The target is a UBP-type domain-containing protein from Cyanophyceae.

Target sequence: MTCEHLNNLTVENLISKAAYPIFRCEECIKINSRWVHLRICQTCGKMLCCDSSEHQHARRHYEATNHAVVSSAELGEQWLWCFADEQGKNY

Starting nanobody, numbered sequentially along the chain: QVQLQESGGGLVQAGGSLRLSCAASGTSFSLNIYGWYRQAPGKEREFVAAIFGDGSTEYADSVKGRFTISRDNAKNTVYLQMNSLKPEDTAVYYCAVLVQLSIYSPAESYWGQGTQVTVSS

Every structure and binding outcome here comes from computation, and none has been measured.

Problem: Is predicted binding impaired by V97H, an edit in the binder's CDR3 loop?

Solution: Yes, severely. V97 only grazes target N32, and with histidine there the complex cannot be modelled reliably. So faint a contact does not explain the loss, though the larger, more polar ring may disturb the base of the loop.

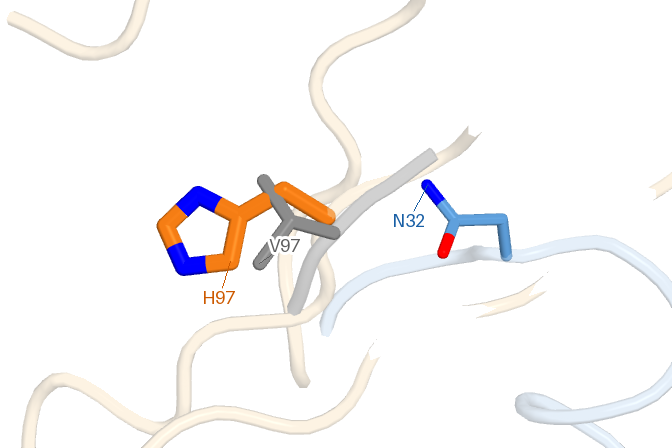
V97H near target N32, with the old side chain gray, the new one orange and target residues blue. Each close-up shows one of several predicted models, with close polar atoms joined by dashes; a bond that most other predictions lack is treated as absent in the text.

Problem: Should I expect L98Y, also in CDR3, to boost binding?

Solution: No, expect a steep decline. Binder L98 nestles against target N32, S33 and W35, whereas the tyrosine variant has no dependable placement on the target. A rigid aromatic ring may be too large for the space leucine fills.

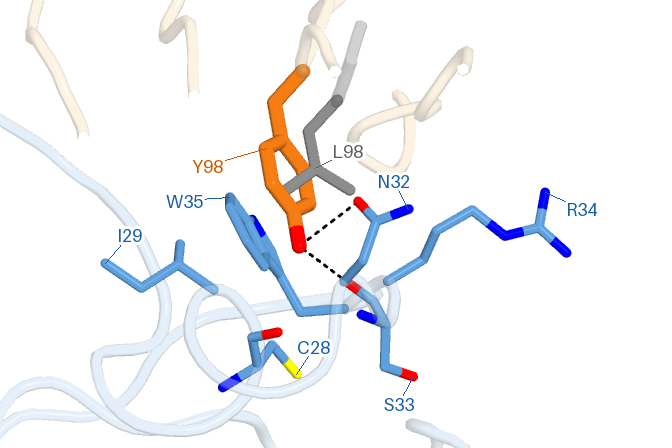
L98Y with target N32, S33 and W35.

Problem: What is the net effect on binding when the working design takes the edit L98T?

Solution: A predicted net loss. Threonine keeps leucine's contact with target W35 but gives up N32 and S33. Binder A107 also loses its backbone hydrogen bond to target R34, and binder S109 loses a bond to N32, though it now rests against that residue. Threonine is probably too short to fill the site.

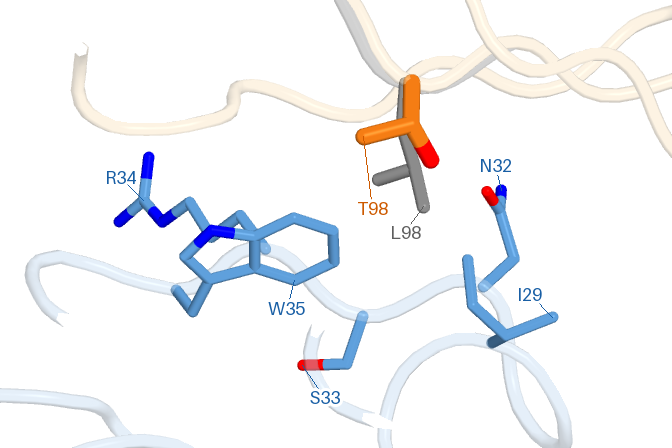
L98T with target N32, S33, R34 and W35.

Problem: True or false: the CDR2 variant F52L would outperform the working design in binding the target.

Solution: False, the two are predicted to roughly tie. Binder F52 lies against target I22, R24 and I29, while leucine reaches only I22. Binder I33 and L98 pick up R24 and I29 respectively, which may offset this and other lost contacts. The ring seems dispensable, but the edit is not kept.

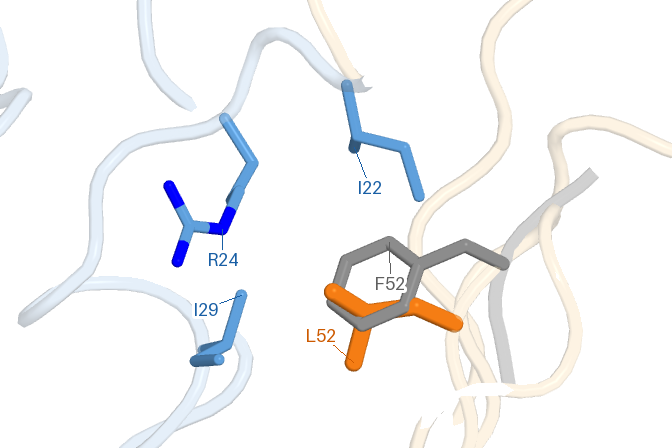
F52L with target I22, R24 and I29.

Problem: Is predicted binding diminished in the L98N variant?

Solution: Yes, diminished. Asparagine forms hydrogen bonds with target N32 and R34, but abandons leucine's contacts with S33 and W35, and binder A107 loses its bond to R34. Polar groups must shed water to pair up, so the new bonds may not repay the lost hydrophobic contact with the tryptophan.

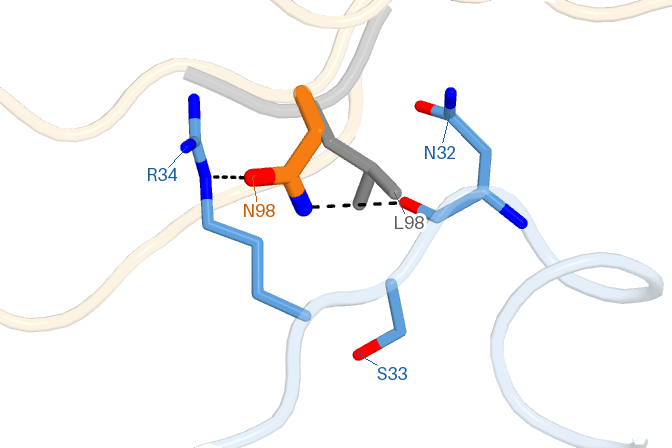
L98N with target N32, S33 and R34.

Problem: Can you tell me whether A96N, at the base of CDR3, improves or worsens binding?

Solution: It greatly worsens predicted binding. The methyl group of binder A96 sits against target N32, and the asparagine variant yields no trustworthy complex. Binder Y37, S109, Y110 and W111 also gather around N32, so there is probably little room for more.

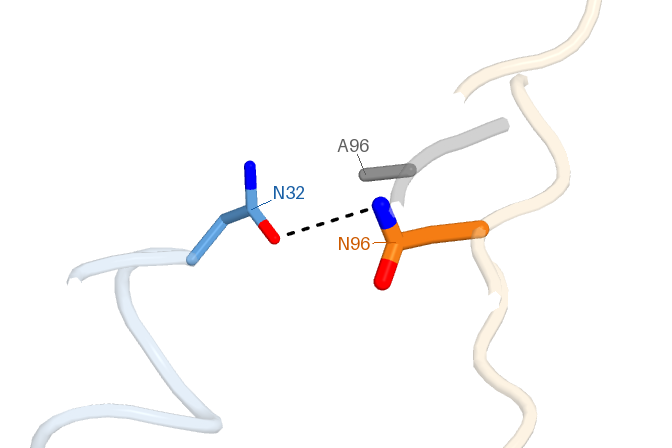
A96N with target N32.

Problem: Is predicted binding impaired by I33V in CDR1?

Solution: Yes, impaired. Binder I33 makes a hydrophobic contact with target I29, which valine, a carbon smaller, only brushes. The chemistry is otherwise alike, suggesting that isoleucine's extra reach matters.

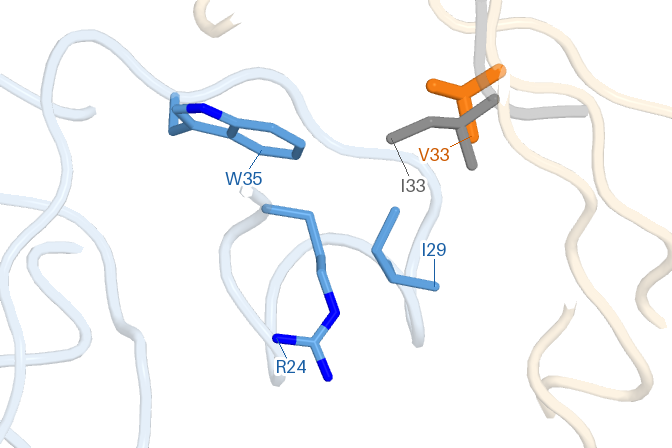
I33V with target R24, I29 and W35.

Problem: Should I expect A96Q to boost binding?

Solution: No, expect a sharp decline. Alanine's close fit against target N32 gives way to a complex too uncertain to interpret. Glutamine is longer and more flexible than asparagine, but both add polar bulk where space appears tight.

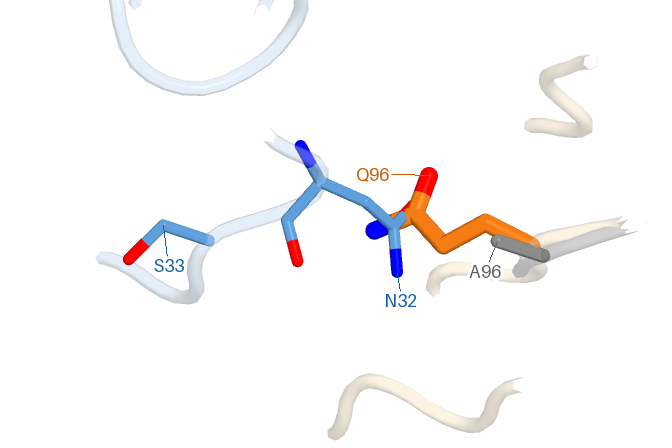
A96Q with target N32 and S33.

Problem: What is the net effect on binding of giving the working design L98E?

Solution: A large predicted loss. No reliable arrangement replaces leucine's fit against target N32, S33 and W35. Although target R34 is nearby and positively charged, the likely cost of burying a carboxylate seems to outweigh any attraction.

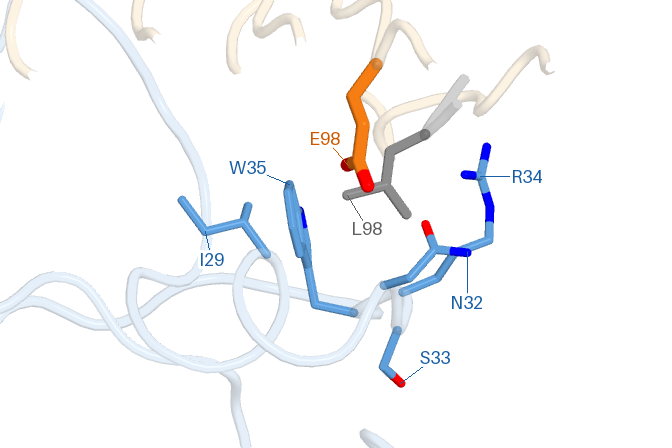
L98E with target N32, S33, R34 and W35.

Problem: True or false: the L98R variant would outperform the working design.

Solution: False, it is predicted to underperform badly. Arginine, too, leaves the binder's position unresolved, where leucine meets target N32, S33 and W35. With both charges, smaller polar residues and a large aromatic all faring worse, this site appears to prefer a medium-sized hydrophobic side chain.

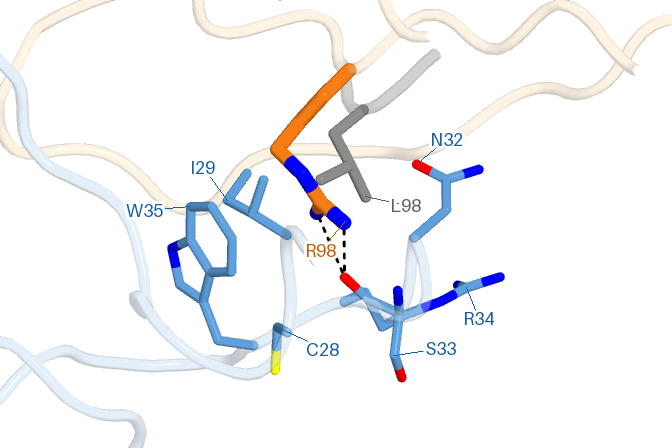
L98R with target N32, S33, R34 and W35.

Problem: Is predicted binding diminished in the CDR3 variant Y104G?

Solution: No, it is enhanced. Binder Y104 leans on target L75; glycine gives that up and instead makes a backbone hydrogen bond to target W35. Removing the ring and freeing the backbone may let the loop settle closer to the tryptophan. Y104G joins the working design.

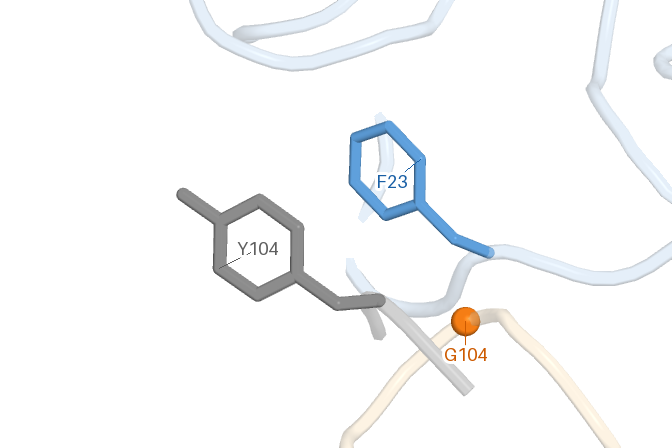
Y104G with target F23.

Problem: Can you tell me whether P106R, further along CDR3, improves or worsens binding?

Solution: Neither; the prediction looks neutral. Binder P106 rests on target R34 and W35, while arginine rests on V36 and brings its positive charge close to that of R34. Binder G104 loses its bond to W35, but binder Q100 gains one to the backbone of target F23. Gains and losses may cancel, and proline stays.

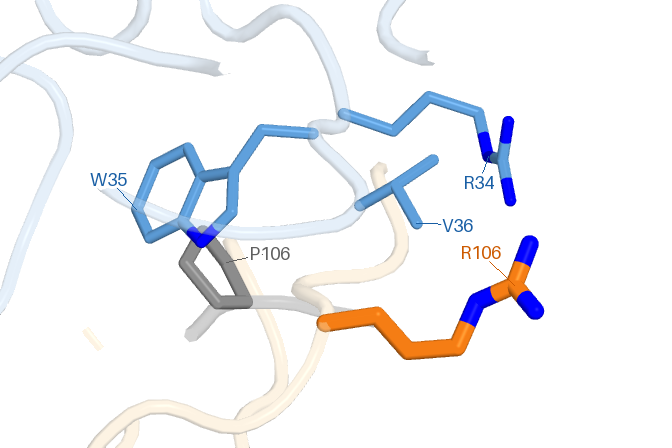
P106R with target R34, W35 and V36.

Problem: Is predicted binding impaired by A96Q now that the working design carries Y104G?

Solution: Yes, severely. Alanine still sits against target N32, and glutamine again prevents a credible model of the complex. Greater flexibility further along the loop apparently does nothing to relieve crowding at its base.

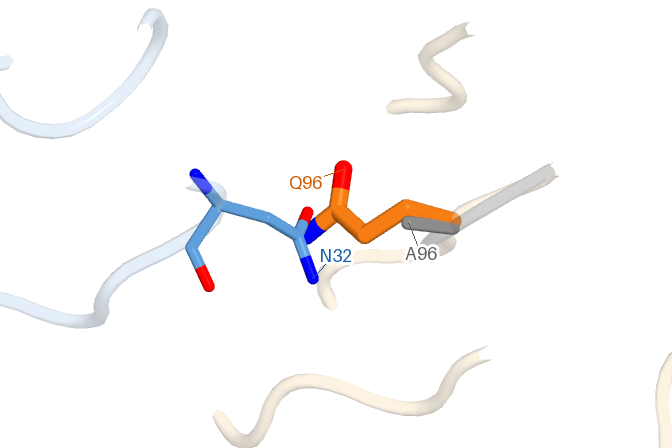
A96Q in the Y104G design, with target N32.

Problem: Should I expect S105G, in CDR3, to boost binding?

Solution: Yes, a boost is predicted. Binder S105 only skims target W35 and V36, whereas G105 makes a backbone hydrogen bond to W35, taking over that role from G104. Elsewhere, binder D54 meets target I22, L98 trades target S33 for I29, and Q100 bonds to the backbone of target F23, while binder F47 leaves I29.

Those same shifts accompany the neutral P106R, so they are unlikely to explain the gain alone. Adjacent glycines may let the loop approach W35 with less strain. S105G is carried forward.

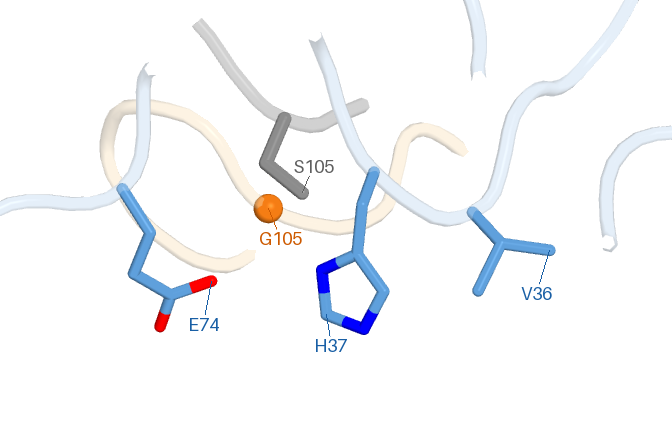
S105G with target V36, H37 and E74.

Problem: What is the net effect on binding when the working design takes G104K?

Solution: A large predicted loss. Binder G104 now lies lightly against target F23, L38, A73 and E74; lysine merely grazes V36 and forms no salt bridge with E74. Binder L98 slips from target I29 and W35 toward S33 and R34, and binder D54 leaves target I22. Since glycine also does better than tyrosine here, a long or bulky side chain probably hinders the loop's close approach.

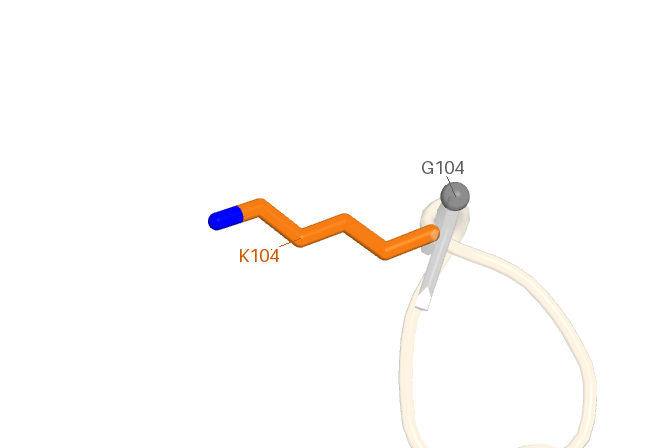
G104K, with no target residue close enough to be drawn.

Problem: True or false: the CDR2 variant S56W would outperform the working design.

Solution: False, it is predicted to underperform. Binder S56 hardly reaches target I22, and tryptophan covers both P21 and I22. However, binder F52 loses target I29 and binder D54 loses I22. The large ring may win its own contacts by displacing its neighbours.

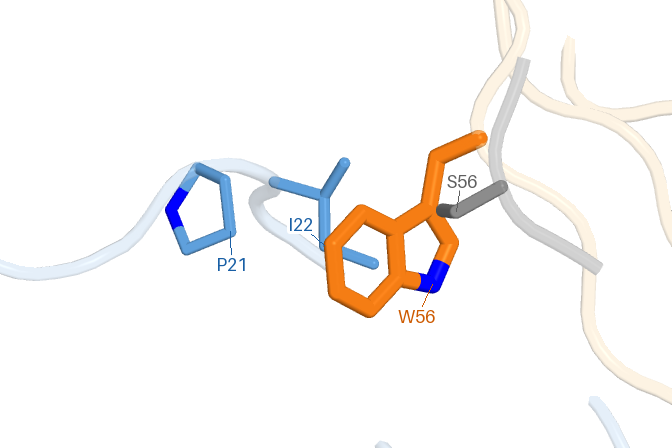
S56W with target P21 and I22.

Problem: Is predicted binding diminished in the CDR3 variant Q100V?

Solution: No, it is essentially undiminished. Binder Q100 hydrogen-bonds to the backbone of target F23 and lies against W35, while valine keeps only a faint touch on W35. The contacts do not explain the tie, which suggests that glutamine's interactions add little overall. The edit is not kept.

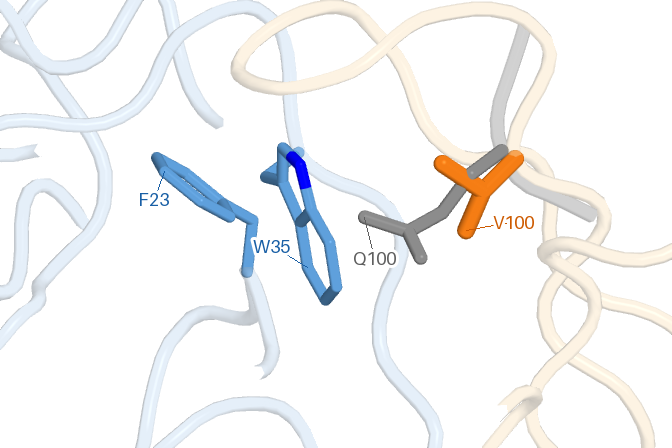
Q100V with target F23 and W35.

The best design overall is Y104G/S105G, which has a confidently modelled interface and is predicted to bind far better than the starting nanobody.

Final sequence: QVQLQESGGGLVQAGGSLRLSCAASGTSFSLNIYGWYRQAPGKEREFVAAIFGDGSTEYADSVKGRFTISRDNAKNTVYLQMNSLKPEDTAVYYCAVLVQLSIGGPAESYWGQGTQVTVSS

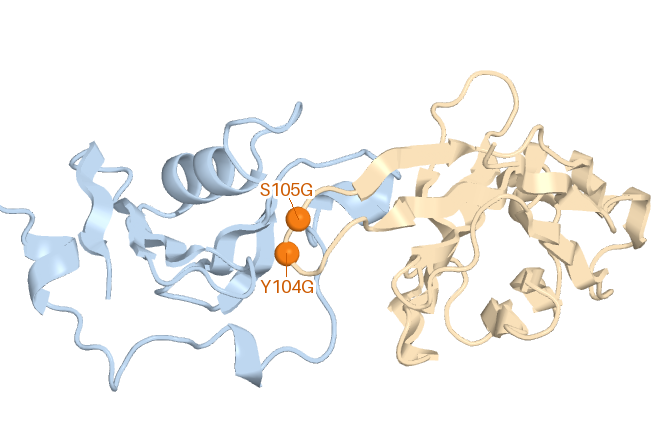
The final complex, target pale blue and binder pale orange, with orange spheres marking the changed positions 104 and 105.

For this target, the predictions favor a binder that closely surrounds the stretch from I29 to W35. Target N32 is central: binder Y37, A96, L98 and W111 enclose it, while S109 and the backbone of Y110 hydrogen-bond to it. Keep alanine at binder 96, valine at 97 and leucine at 98, where every replacement tried lowers predicted binding. Isoleucine is preferred to valine at binder 33, probably for its reach toward target I29.

Around target W35, the predictions favor a flexible CDR3 with glycines at 104 and 105, where the backbone of G105 and A107 bonds to the tryptophan. Binder I103 adds hydrophobic contact with target F23 and L75, and binder E58 and E108 form salt bridges with target R24 and R34 respectively, though no edit tests these three positions. Binder 52, 100 and 106 each tolerate the one substitution tried.

The predictions argue against polar bulk at binder 96 and 97, charged, polar or aromatic replacements at 98, large side chains at 104 and tryptophan at 56. New contacts seem to be of little value when they cost the existing fit against target I29, N32 and W35.